Engineer: How does a nanobody grip a site that mixes charged side chains, exposed strand backbone and small nonpolar patches? The target is a DUF4333 domain-containing protein from Mycobacteriales.

Target sequence: MTRLSDHTRLAAALLVPTIALTACHAKSTVKPDGAAQSVVDVVSSQTGFHPTDVHCPSGVEAKVGQEFDCHFTGPEGKEYTAHMRITKVDGERVEFDVRSRPS

Starting nanobody: EVQLVESGGGLVQPGGSLRLSCAASGFDFWLFAMSWVRQAPGKGLEWIGRIFPGGSASYNPSLKSLVTISRDNSKNTLYLQMNSLRAEDTATYYCAKDGFVGSTRFSLSLLDYWGQGTTVTVSS

Computed backbone of the complex, before any changes:
Amino acid sequence: MTRLSDHTRLAAALLVPTIALTACHAKSTVKPDGAAQSVVDVVSSQTGFHPTDVHCPSGVEAKVGQEFDCHFTGPEGKEYTAHMRITKVDGERVEFDVRSRPS
Amino acid sequence: EVQLVESGGGLVQPGGSLRLSCAASGFDFWLFAMSWVRQAPGKGLEWIGRIFPGGSASYNPSLKSLVTISRDNSKNTLYLQMNSLRAEDTATYYCAKDGFVGSTRFSLSLLDYWGQGTTVTVSS
Repeated sequence: MTRLSDHTRLAAALLVPTIALTACHAKSTVKPDGAAQSVVDVVSSQTGFHPTDVHCPSGVEAKVGQEFDCHFTGPEGKEYTAHMRITKVDGERVEFDVRSRPS
Repeated sequence: EVQLVESGGGLVQPGGSLRLSCAASGFDFWLFAMSWVRQAPGKGLEWIGRIFPGGSASYNPSLKSLVTISRDNSKNTLYLQMNSLRAEDTATYYCAKDGFVGSTRFSLSLLDYWGQGTTVTVSS
């Protein structure tokens, strides 16, 4: 019976984790526009350049320690990556560490 | 090629003042934050402060009352003014370039290019 029961082992283990991840739609996520504003604030206050087209991903869980990248066009049309890390979640307010560099 | 060249070091009496300069080339100086870092003989690196392109600066709290950082973007030059110098301020002083355009927290690991240093000796 041990070798003929491999079918039950394979089917159950692979499907359950995937379904659980899909079912987590209710978790709070970072608002992309809020993350984008954080990039604008840091870059403009430190450099005087005001990014106008900051693109941040949707669906990022609002949890301390989560990391993600935003992208923007910098001076002379060069592409920049803003590396983001969530440092605080207080209700709907999310705070970030931001580190921007040319892509 | 990025180059940073410090100057203005030398021997100074206790209580004296000194201004260090850092000539920068090989990058868009006006876009990057710049730092001063020092290393006393036999000691580790001590961050002094940094100055953003727009001219605002942040400092190591333990040194804040002793130093002023300024920059002239038209001359690609960074400055460190030091006042009321003491023997413990004897060190090699380094100019360093931030590798990032905008960052929320400072770390020495952000500094991608360093000058050769200029030595300041505070002695009677």

Analyst: All structures and outcomes here are computed, not measured. Numbering runs sequentially along each chain, not by an antibody scheme. Initially, the binder's CDR3 loop pairs with the target strand at Val98 and Ser100, CDR2 meets the target helix at Gln46 and Thr47, and CDR1 covers target Pro75.

Engineer: What happens if the binder changes proline 53 to aspartate and arginine 105 to proline?

Analyst: It ranks far worse, with no reliable pose. Pro53 originally rests against target Gln46 and Thr47, and Arg105 forms a salt bridge with target Asp97. Burying a charge or distorting CDR3 with proline could each be responsible.

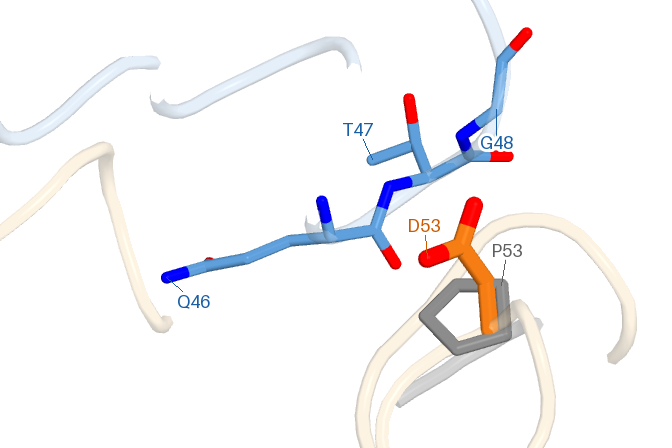
Proline 53 to aspartate, overlaid on the earlier pose, with the old side chain gray, the new orange, and target Gln46, Thr47 and Gly48 blue. The close-ups each come from a single predicted structure, whose polar contacts are dashed; the text goes by what most predictions agree on, which may be fewer bonds.

Engineer: And leucine 31 to phenylalanine?

Analyst: Computed binding is about the same, so leucine stays. Leucine touches target Pro75, while the ring also reaches Thr47, Phe49 and Tyr80, without evident benefit.

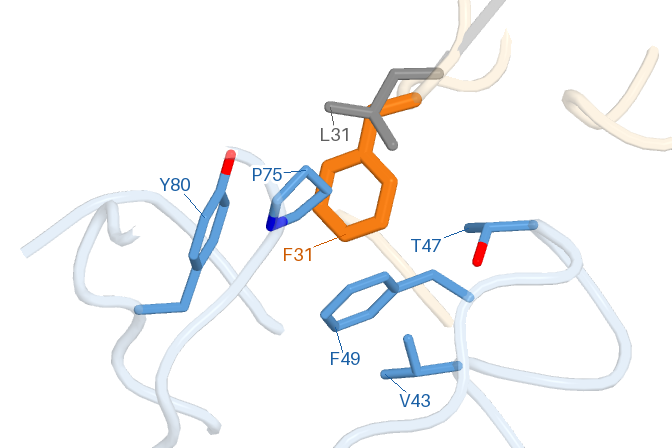
Leucine 31 to phenylalanine, near target Thr47, Phe49, Pro75 and Tyr80.

Engineer: What about serine 103 to asparagine?

Analyst: Computed binding drops sharply. Ser103 lies against target Arg99 and hydrogen-bonds through its backbone to target Gln46. The variant cannot be placed confidently, perhaps because the larger amide does not fit between helix and strand.

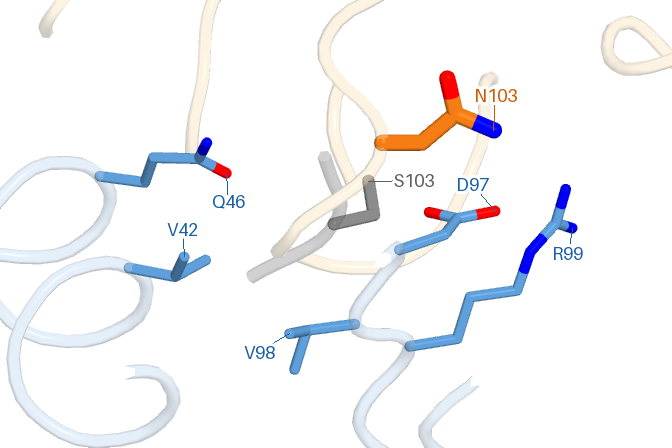
Serine 103 to asparagine, near target Gln46, Val98 and Arg99.

Engineer: Suppose a step combines glycine 99 to leucine with arginine 105 to phenylalanine?

Analyst: That ranks worse, and its pose is uncertain. Binder Gly99 only grazes target Arg101. Leucine may crowd the loop, and phenylalanine cannot keep the salt bridge to target Asp97, but the effects cannot be separated.

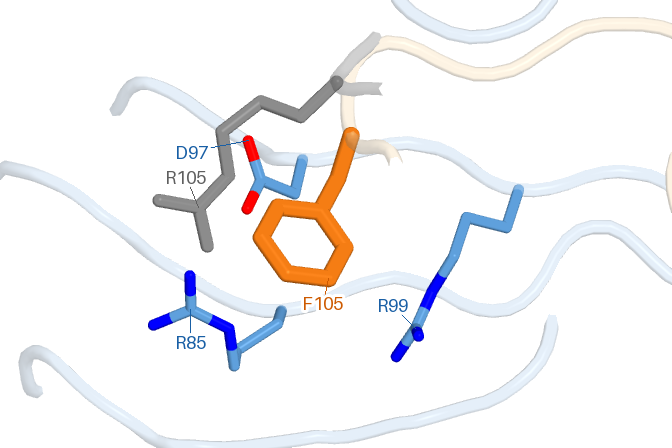
Arginine 105 to phenylalanine, near target Arg85, Asp97 and Arg99.

Engineer: And glycine 99 to tyrosine with threonine 104 to asparagine?

Analyst: The pair ranks far worse, leaving no dependable pose. Thr104 nestles against target Val42, Asp97 and Val98, hydrogen-bonding to the latter two. Asparagine may spoil that fit, or tyrosine may be too bulky to replace glycine.

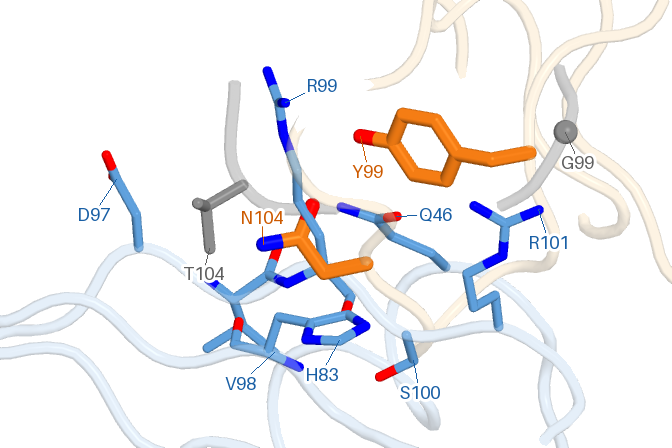
Threonine 104 to asparagine and glycine 99 to tyrosine, overlaid on the earlier pose, with target Gln46 and Asp97 through Arg101.

Engineer: How about proline 53 to leucine with leucine 110 to glutamine?

Analyst: Computed binding goes up greatly, making this the best design so far. Leu53 keeps proline's contact with target Thr47 but not Gln46, and Gln110 gives up leucine's contact with target Arg99. Elsewhere, binder Trp30, Phe32 and Val101 gain packing against target Glu76, Pro102 and Ser100, respectively. The loops may settle more comfortably, though neither change can take sole credit.

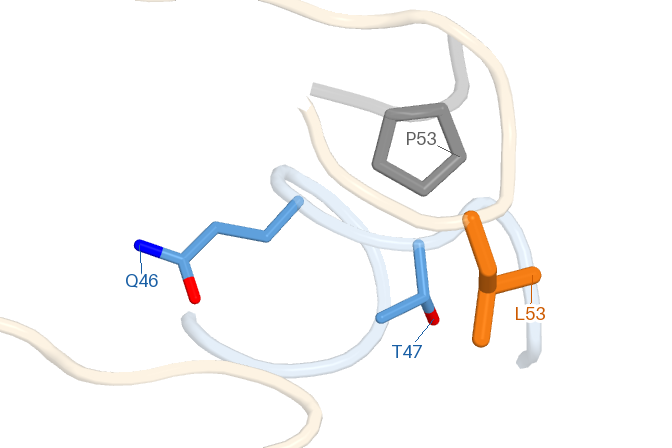
Proline 53 to leucine, beside target Gln46 and Thr47.

Engineer: With both carried forward, what do arginine 50 to asparagine and phenylalanine 100 to histidine do?

Analyst: The design ranks far worse. Arg50 brushes target Gln46, whereas Asn50 has no lasting contact. Phe100 lies along target Arg99, Ser100 and Arg101; histidine misses Ser100. Binder Trp30 also loses target Pro75 and Glu76. The smaller, more polar ring may cover the strand poorly, or Arg50 may support the loops.

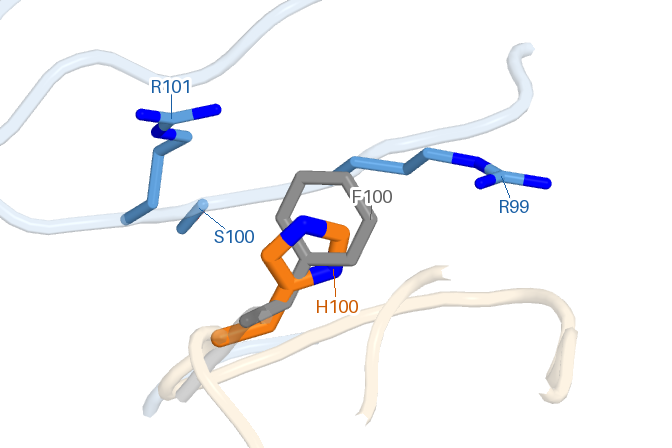
Phenylalanine 100 to histidine, beside target Arg99, Ser100 and Arg101.

Engineer: And glycine 99 to alanine?

Analyst: It ranks better and joins the best design so far. Both residues merely graze target Arg101, so contacts do not explain the gain. Alanine restricts backbone freedom and may steady CDR3 while adding little bulk.

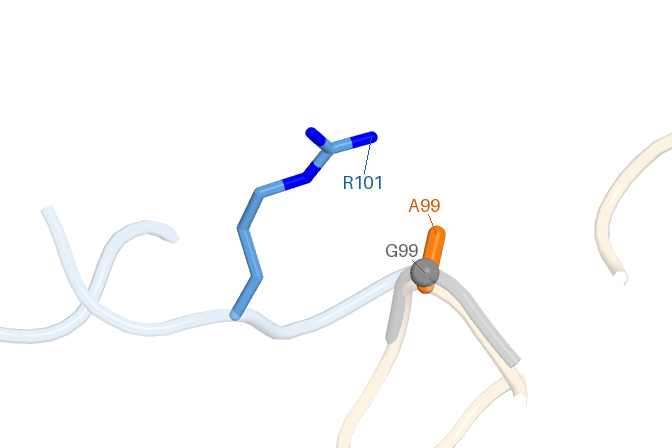
Glycine 99 to alanine, near target Arg101.

Engineer: From there, tryptophan 30 to asparagine with threonine 104 to serine?

Analyst: Computed binding goes down. Asn30 loses tryptophan's packing against target Pro75 and Glu76, and binder Leu31 also leaves Pro75. Ser104 keeps the hydrogen bonds to target Val98 but stops packing against Asp97. Lost nonpolar surface at either position could matter, even though binder Val101 gains target Tyr80.

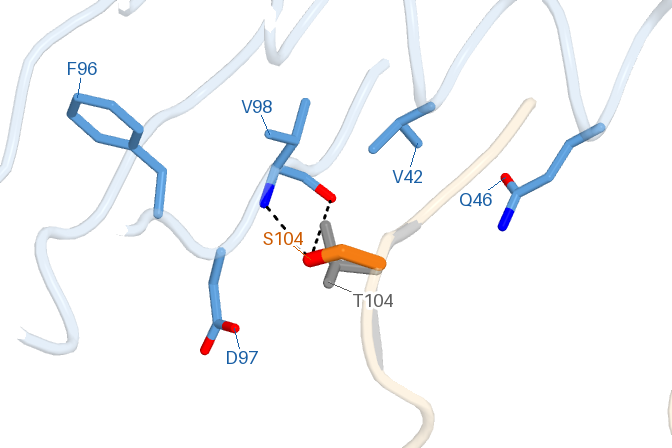
Threonine 104 to serine, near target Val42, Asp97 and Val98.

Engineer: What of aspartate 28 to isoleucine with arginine 105 to threonine?

Analyst: That step ranks worse. Asp28 sits near target Glu76, and Arg105 near target Arg85, so the changes remove like-charge pairings. However, Ile28 makes no stable contact, and Thr105 only skims target Asp97, without the salt bridge. This step alone cannot apportion the loss.

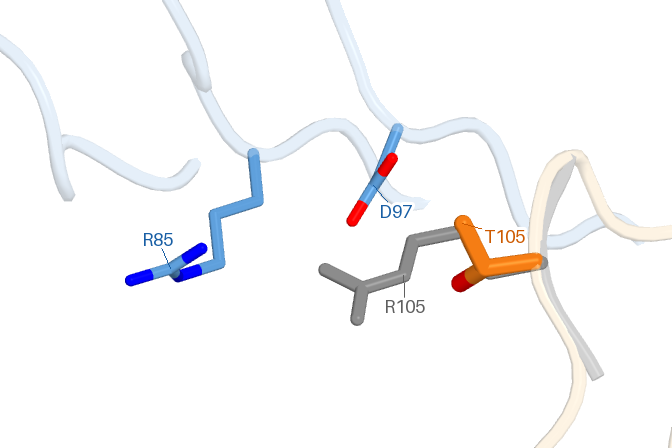
Arginine 105 to threonine, near target Arg85 and Asp97.

Engineer: And leucine 31 to phenylalanine together with arginine 105 to threonine?

Analyst: Computed binding falls steeply. Phe31 adds target Tyr80 to the Pro75 contact, and binder Asp28 gains a salt bridge to target Lys78. Thr105 trades arginine's salt bridge for glancing contact with target Asp97 and Arg99. These contacts do not single out a cause.

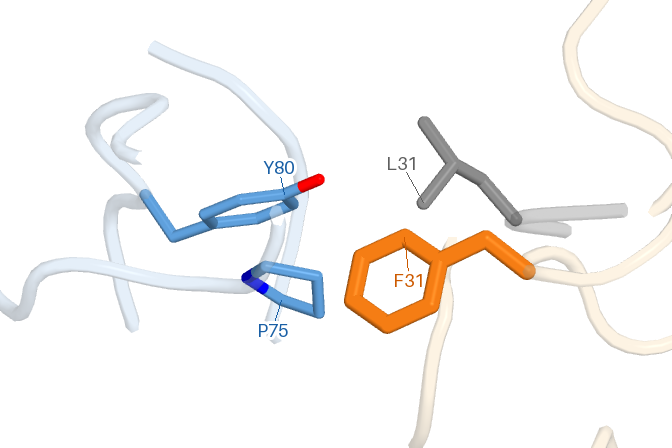
Leucine 31 to phenylalanine, beside target Pro75 and Tyr80.

Engineer: How does phenylalanine 52 to serine fare?

Analyst: It ranks far worse. Phe52 rests against target Gln46; serine still touches it and adds a hydrogen bond to its backbone. Binder Val101 and Thr104 gain contacts too. The loss is not obvious from the contacts, but the ring may shield the helix from water in a way a small hydroxyl cannot.

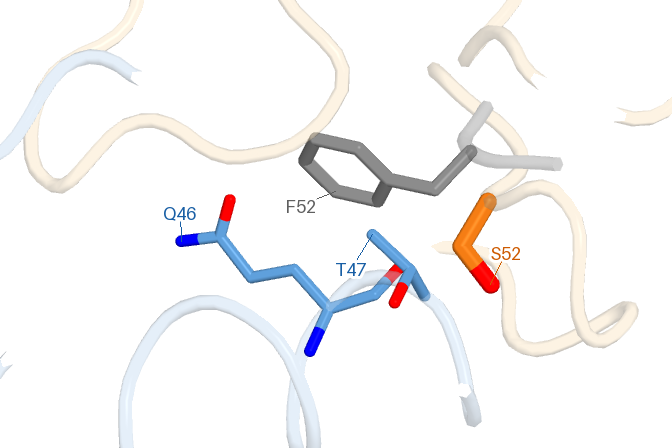
Phenylalanine 52 to serine, beside target Gln46 and Thr47.

Engineer: What about leucine 31 to phenylalanine alone, on the best design so far?

Analyst: Here it ranks far worse, although it is neutral on the starting design. The ring reaches target Tyr80 as well as Pro75, binder Asp28 pairs with target Lys78, and binder Gly54 gains a backbone hydrogen bond to target Thr47. Those gains do not explain the drop. Possibly the retained changes leave the loops less able to accommodate the ring.

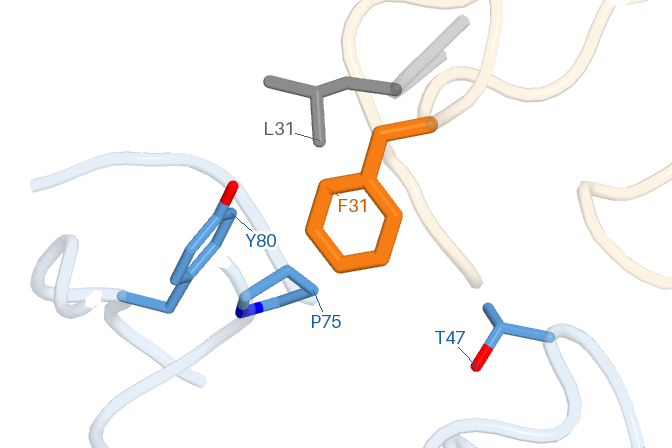
Leucine 31 to phenylalanine, near target Thr47, Pro75 and Tyr80.

Engineer: And aspartate 28 to isoleucine with glutamine 110 to aspartate?

Analyst: Computed binding goes down a long way. Ile28 hardly reaches target Glu76. Unlike glutamine, Asp110 forms a salt bridge with target Arg99, and binder Thr104 gains contacts. Stripping water from the new carboxylate may cost more than the bridge returns, or losing Asp28 may unsettle CDR1.

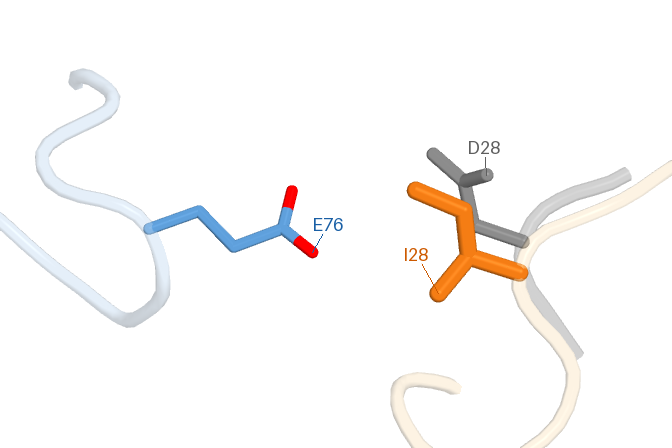
Aspartate 28 to isoleucine, near target Glu76.

Engineer: What does arginine 105 to threonine do by itself?

Analyst: The ranking is essentially unchanged, and arginine stays. Losing the salt bridge to target Asp97 may be offset by ending the repulsion from target Arg85. So the earlier losses with Thr105 probably reflect its partner changes, or the combinations.

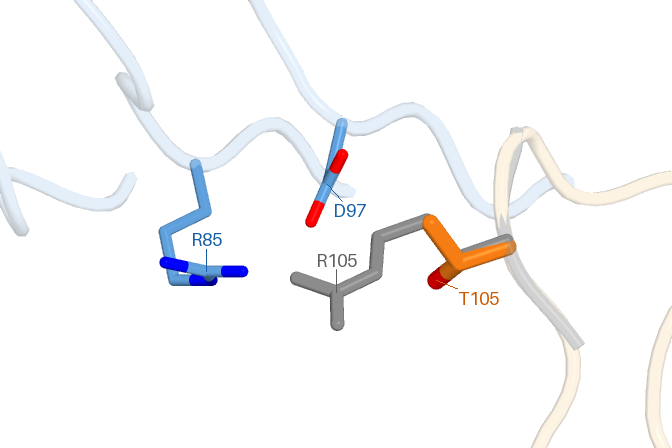
Arginine 105 to threonine, beside target Arg85 and Asp97.

Engineer: And leucine 31 to phenylalanine with glutamine 110 to aspartate?

Analyst: Together they rank far worse. Phe31 spreads from target Pro75 to Thr47, Phe49 and Tyr80, and Asp110 pairs with target Arg99. Other contacts appear, including binder Asp28 with target Lys78, while binder Trp30 loses target Glu76. Since Phe31 alone causes a large drop in this setting, the role of Asp110 remains unclear.

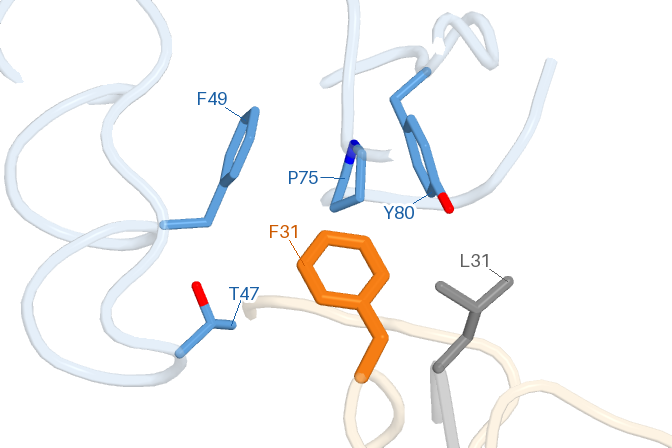
Leucine 31 to phenylalanine, among target Thr47, Phe49, Pro75 and Tyr80.

Engineer: Which design ranks best overall?

Analyst: The one carrying proline 53 to leucine, glycine 99 to alanine and leucine 110 to glutamine. It ranks far better than the start, with a confidently predicted interface.

Its sequence: EVQLVESGGGLVQPGGSLRLSCAASGFDFWLFAMSWVRQAPGKGLEWIGRIFLGGSASYNPSLKSLVTISRDNSKNTLYLQMNSLRAEDTATYYCAKDAFVGSTRFSLSQLDYWGQGTTVTVSS

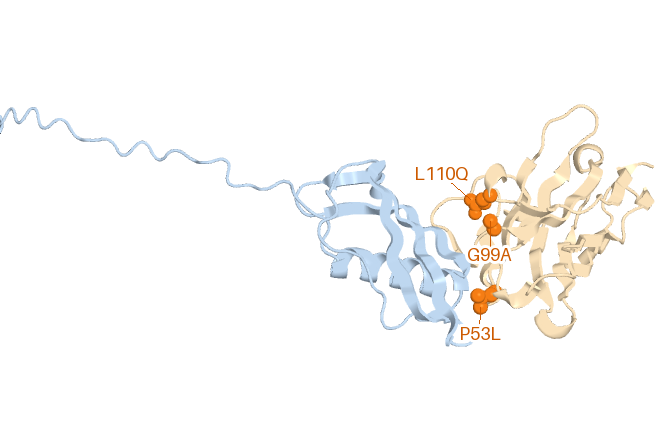
The final complex, with the target pale blue, the binder pale orange and side chains that differ from the start as orange spheres.

Engineer: So what does this target want from a binder?

Analyst: The predictions favor a CDR3 that pairs backbone to backbone with the target strand, through binder Val101, Gly102 and Thr104. Within that loop they prefer alanine over glycine at 99 and a small serine over asparagine at 103. Phe100 and Thr104 look worth keeping, and bulk at 99 worth avoiding, though that evidence comes from paired changes.

Around this core, they favor nonpolar packing: binder Phe52 and Leu53 against target Gln46 and Thr47, and binder Trp30 and Leu31 over target Pro75. Leu53 and the neutral, polar Gln110 are supported as a pair. Binder position 105 accepts arginine or threonine, so its salt bridge appears dispensable.

In the best design, the predictions disfavor serine at 52, phenylalanine at 31 and the combinations containing Ile28 or Asp110. On this surface, an added contact or salt bridge does not guarantee stronger computed binding.